Researcher: The target is the bacterial large ribosomal subunit protein bL27, with this sequence: MLLIKKINLQFFASKKGVGSTKNGRDSNPKYLGAKKSDGEFAKSGQIIYRQRGTKIYPGKNVGLGRDHTLFAKIDGIVKFTKFGDNKTKVSVIAK

The starting design is a 64-residue minibinder: DEKIEEAEIKLINYREDLISMQRIYRRHKRERSSNAKNSLRMLRGMAIEYRRLQRELIELIEQQ

How does it sit?

Modeller: Two helices lie against the target's strands and loops. On helix 1, binder Y14 and D17 meet target G63 to G65, M21 and I24 cover target F71, and R27 and H28 hydrogen-bond to target S44. Helix 2 adds M42 and M46, around target I47, G65 and F71. All structures and outcomes here are computed predictions, with no binding measurements behind them.

Researcher: What does D to N at position 17 do? The aspartate touches target G63, hydrogen-bonds to the L64 backbone and forms a salt bridge with K73.

Modeller: Predicted binding is stronger, and this mutant becomes the template, the design that mutations build on. N17 loses the salt bridge but keeps the other contacts and packs against target L64. The pose shifts, moving binder Y14's backbone hydrogen bond from target G65 to R66. A neutral amide may be easier to bury here than a charge.

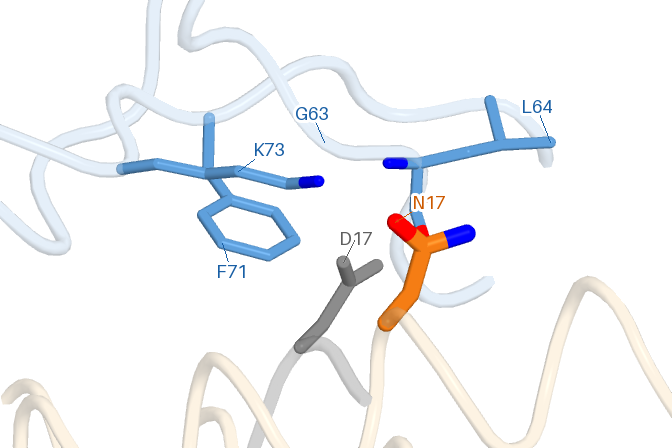
D to N at position 17, with the old side chain gray, the new one orange, and target G63, L64, F71 and K73 blue. Here and below, any dashes link polar atoms that lie close in one sampled model; some don't hold up in repeat predictions, and the text doesn't count them.

Researcher: And I to V at position 61, which has no lasting target contact?

Modeller: Computed binding is about level, so the template stays. The pose shifts and binder Y50 leaves target I7, but the valine itself stays clear of the interface.

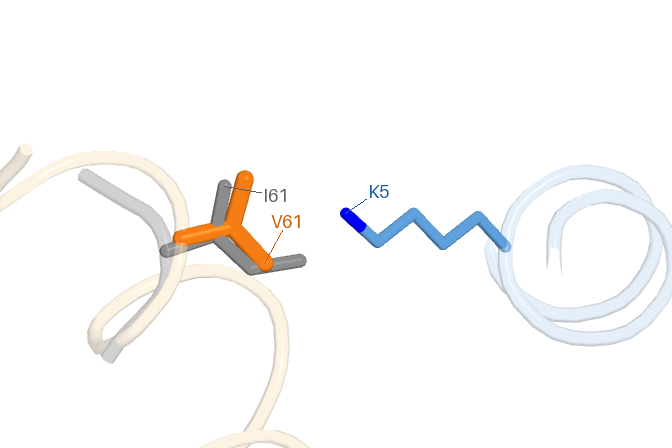
I to V at position 61, with the old binder overlaid on the new pose and target K5 shown.

Researcher: Binder R44 only grazes target V18. What about R to G at position 44?

Modeller: The predicted effect is roughly neutral, and R44 stays. Glycine makes no stable contact, so that light touch probably matters little.

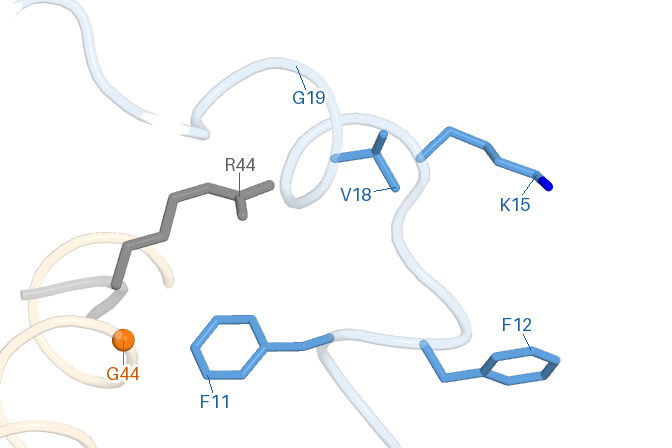
R to G at position 44, with target K15, V18 and G19.

Researcher: What about N to Y at position 13, where the asparagine has no regular partner on the target?

Modeller: Computed binding goes up, and Y13 joins the template. The ring rests on target L64, plausibly covering a hydrophobic surface that asparagine cannot reach. As the pose adjusts, binder N35 gains a hydrogen bond to target Q46, and binder Y50 leaves target I7.

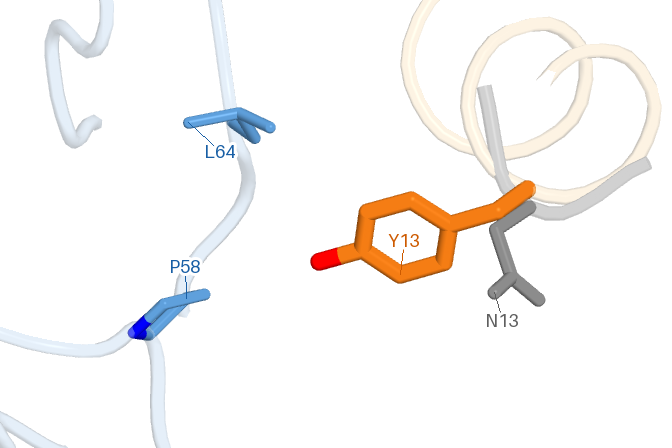
N to Y at position 13, with target P58 and L64.

Researcher: Binder I24 nestles among target S44, G45, F71 and K73. How does I to L at position 24 fare?

Modeller: Predicted binding is much weaker, and the mutant cannot be placed reliably. Leucine is the same size, so this spot may need isoleucine's particular branching.

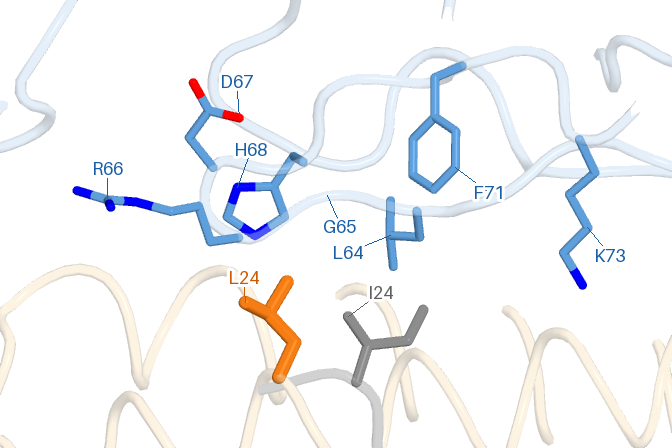
I to L at position 24, with target L64, F71 and K73.

Researcher: And K to P at position 37, where the lysine holds no target contact?

Modeller: The predicted effect is strongly negative. Proline makes no contact either, but the pose moves, separating binder H28 from target K43 and binder N35 from target Q46. Lacking a backbone amide hydrogen, proline probably distorts helix 2.

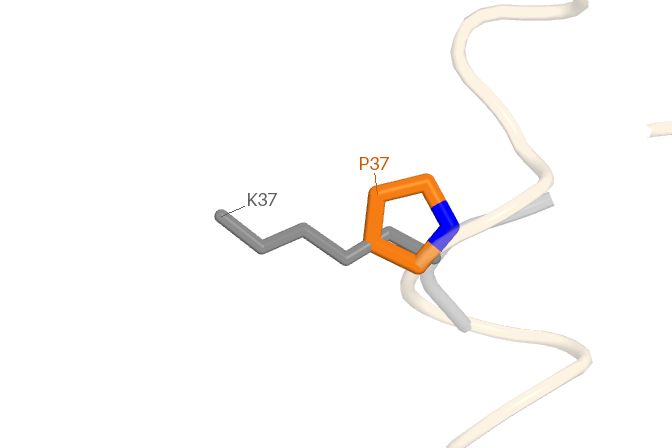
K to P at position 37, with the old binder overlaid on the new pose.

Researcher: Binder Y25 also lacks a persistent target contact. What does Y to R at position 25 give?

Modeller: Computed binding goes down sharply, with no dependable pose. Target contacts don't explain this; perhaps the ring supports the binder's own fold.

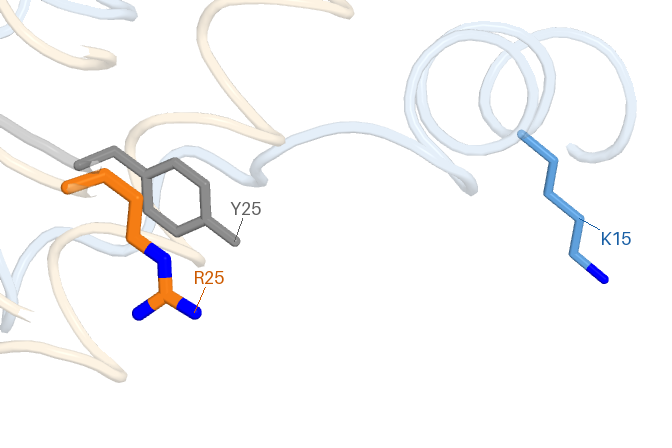
Y to R at position 25, with target K15.

Researcher: What about M to L at position 21 together with Y to M at position 25? Of the two, only M21 lies against the target, at F71.

Modeller: This mutant is far inferior by the score, and its placement is uncertain. Branched leucine may fit target F71 poorly, or losing the tyrosine may hurt; the effects cannot be separated.

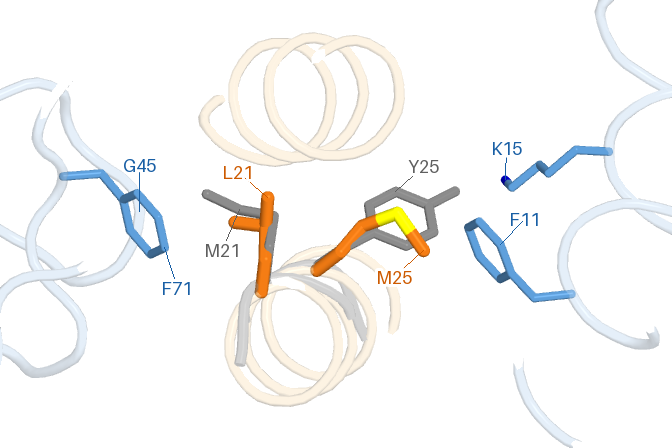
M to L at position 21 and Y to M at position 25, overlaid on the template's pose, with target G45 and F71.

Researcher: And Y to H at position 14 with Q to A at position 22? Binder Y14 covers target G65 and hydrogen-bonds to the R66 backbone, while binder Q22 brushes target I7.

Modeller: Predicted binding is far weaker. In a shifted pose, H14 only skims target L64 and G65, A22 has no stable contact, and binder N35 loses target Q46. The smaller, more polar ring may cover this strand poorly, though the alanine could contribute.

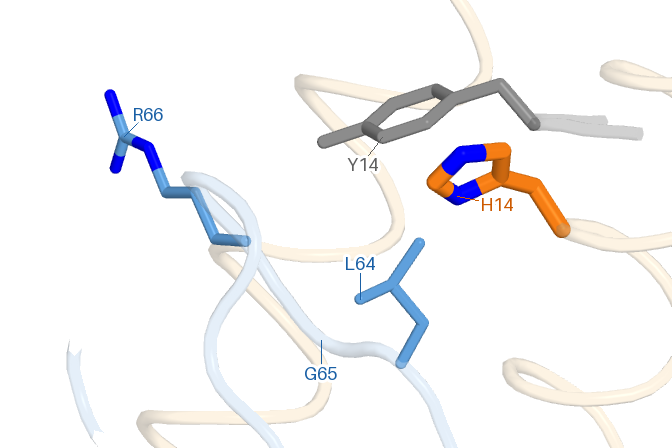
Y to H at position 14, with target L64, G65 and R66.

Researcher: Binder H28 leans on target K43 and hydrogen-bonds to the backbone and side chain of S44. What follows from H to N at position 28?

Modeller: Computed binding goes down steeply. N28 hardly reaches target S44, the pose shifts, and binder N35's bond to target Q46 disappears. Asparagine seems too short to replace the ring.

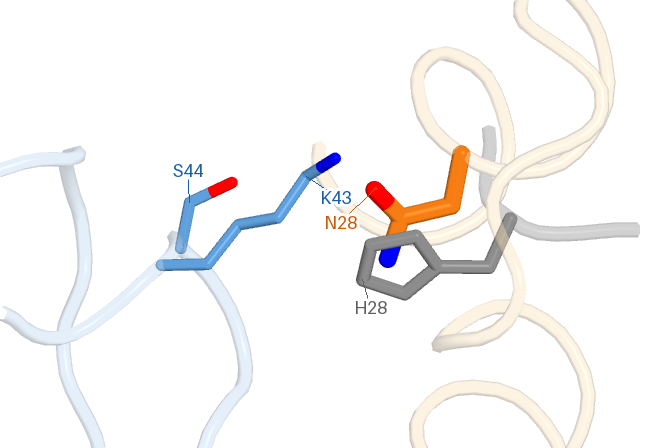
H to N at position 28, with target K43 and S44.

Researcher: How about M to L at position 42, which sits against target I47 and F71?

Modeller: The predicted effect is very negative, leaving no trustworthy pose. Methionine's long, flexible chain probably fits between those hydrophobic residues in a way leucine cannot.

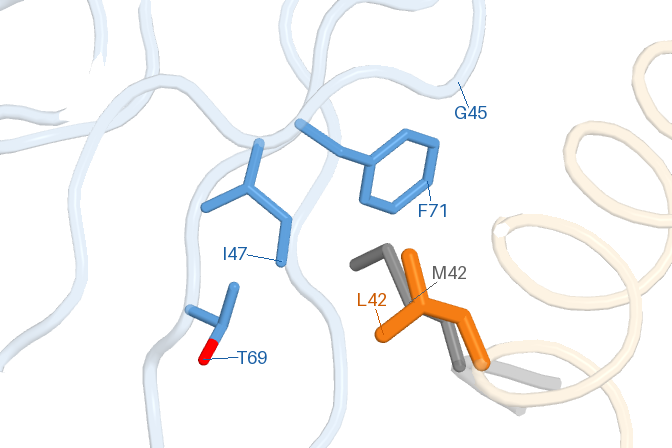
M to L at position 42, with target G45, I47, T69 and F71.

Researcher: And M to E at position 46, which contacts target G65 and F71?

Modeller: Predicted binding is much weaker, and no clear arrangement emerges. Burying a carboxylate against a nonpolar patch is likely costly.

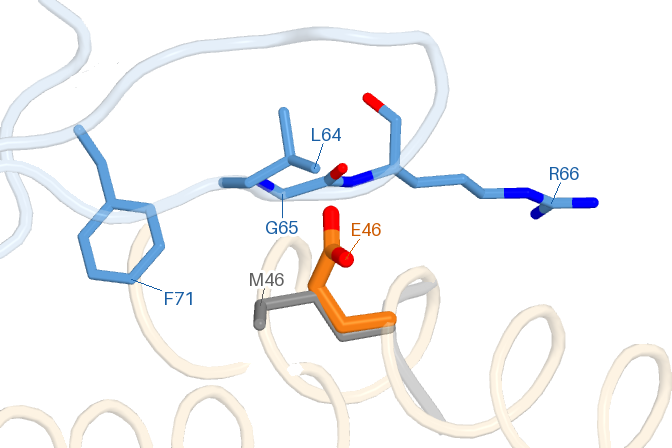
M to E at position 46, overlaid on the template's pose, with target G65 and F71.

Researcher: What of R to Q at position 44 with G to D at position 45? Binder R44 now has no lasting contact, and binder G45 just grazes target R66.

Modeller: By the score, the pair is far inferior, so the template is still the Y13 design. Yet D45 packs against target R66 and forms a salt bridge with it, and binder L43 gains target F12. These contacts don't explain the drop. Glycine's tolerance at position 44 casts suspicion on D45, without isolating it.

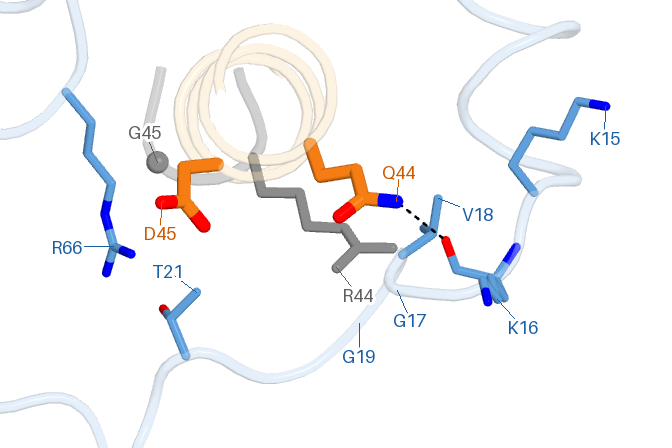
R to Q at position 44 and G to D at position 45, with target V18 and R66.

Researcher: And D to S at position 1 with Y to F at position 14? Binder D1 is off the interface, while Y14 meets target G65 and hydrogen-bonds to the R66 backbone.

Modeller: Predicted binding is stronger, and both mutations enter the template. The pose shifts, S1 stays free, and F14 still covers target G65 without the hydrogen bond. That suggests the ring matters more than the hydroxyl, though neither mutation can take sole credit.

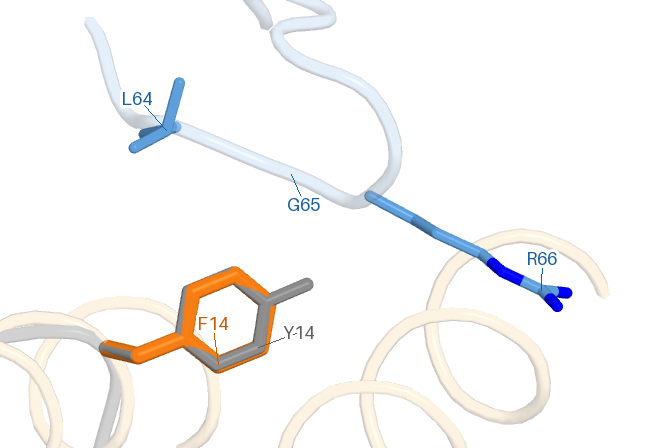
Y to F at position 14, with the old binder overlaid on the new pose beside target L64, G65 and R66.

Researcher: What does E to D at position 6 do? The glutamate makes no regular target contact.

Modeller: Computed binding is essentially unchanged, and the template keeps E6. The pose moves, but aspartate carries the same charge and also stays off the target, which probably explains the indifference.

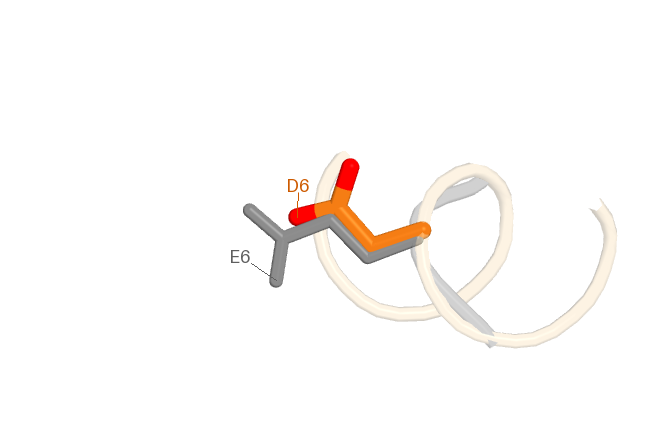
E to D at position 6, with the old binder overlaid on the new pose.

Researcher: And I to E at position 24, where the isoleucine still meets target S44, G45, F71 and K73?

Modeller: The predicted effect is strongly negative, with no reliable pose. Although target K73 could offer a charge partner, both this mutant and the leucine one suggest a need for a specific hydrophobic shape.

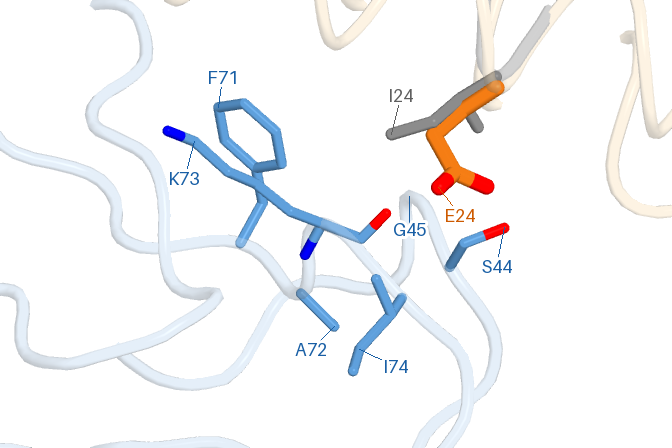
I to E at position 24, overlaid on the template's pose, with target S44, G45, F71 and K73.

Researcher: What about F to S at position 14, whose ring lies on target G65?

Modeller: Computed binding goes far down and the placement becomes uncertain, so F14 stays. Glycine leaves the target's backbone exposed to a flat ring, and serine is presumably too small and polar to cover it.

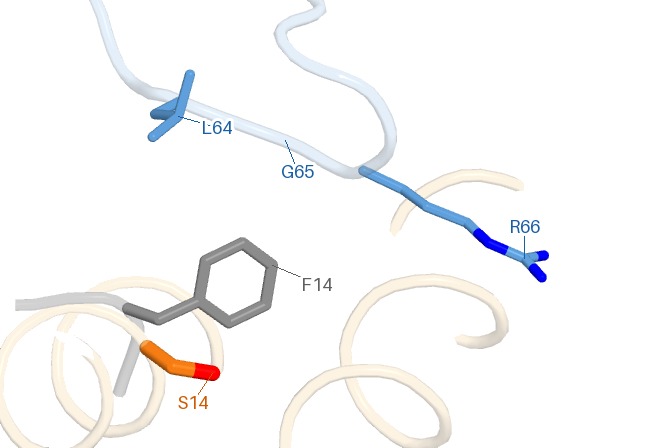
F to S at position 14, overlaid on the template's pose, with target L64, G65 and R66.

Researcher: Which design comes out best overall?

Modeller: The one carrying S1, Y13, F14 and N17. It is far superior to the start by the score, and its interface is confidently predicted. Its sequence is: SEKIEEAEIKLIYFRENLISMQRIYRRHKRERSSNAKNSLRMLRGMAIEYRRLQRELIELIEQQ

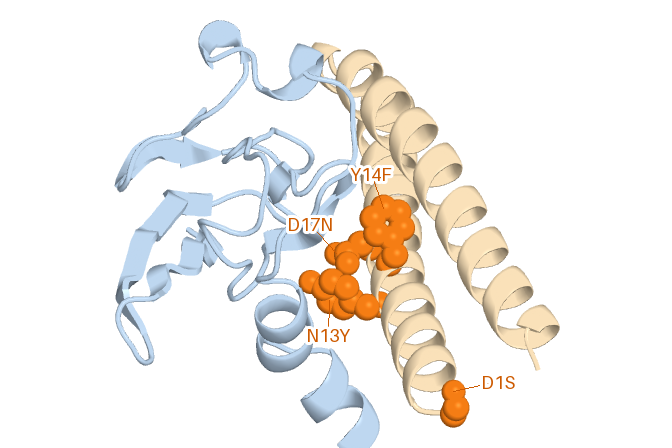
The final complex, with the target pale blue, the binder pale orange, and side chains that differ from the start as orange spheres.

Researcher: So what does this target want from a binder?

Modeller: The predictions favor a closely fitted hydrophobic cluster around target F71, with isoleucine at binder position 24 and methionines at 42, 46 and, less certainly, 21. Along the target strand from G63 to G65, they favor six-membered aromatic rings at binder positions 13 and 14, and a neutral amide at 17 that bonds to the target's backbone. At the target's S44 loop, they favor histidine at binder position 28, combining packing with hydrogen bonds.

They disfavor charge or altered branching in the cluster, small polar residues at position 14, proline at 37 in helix 2, and replacing binder Y25. Modest trimming at positions 6 and 61, or glycine at 44, makes little difference, and an added salt bridge is no guarantee of stronger predicted binding.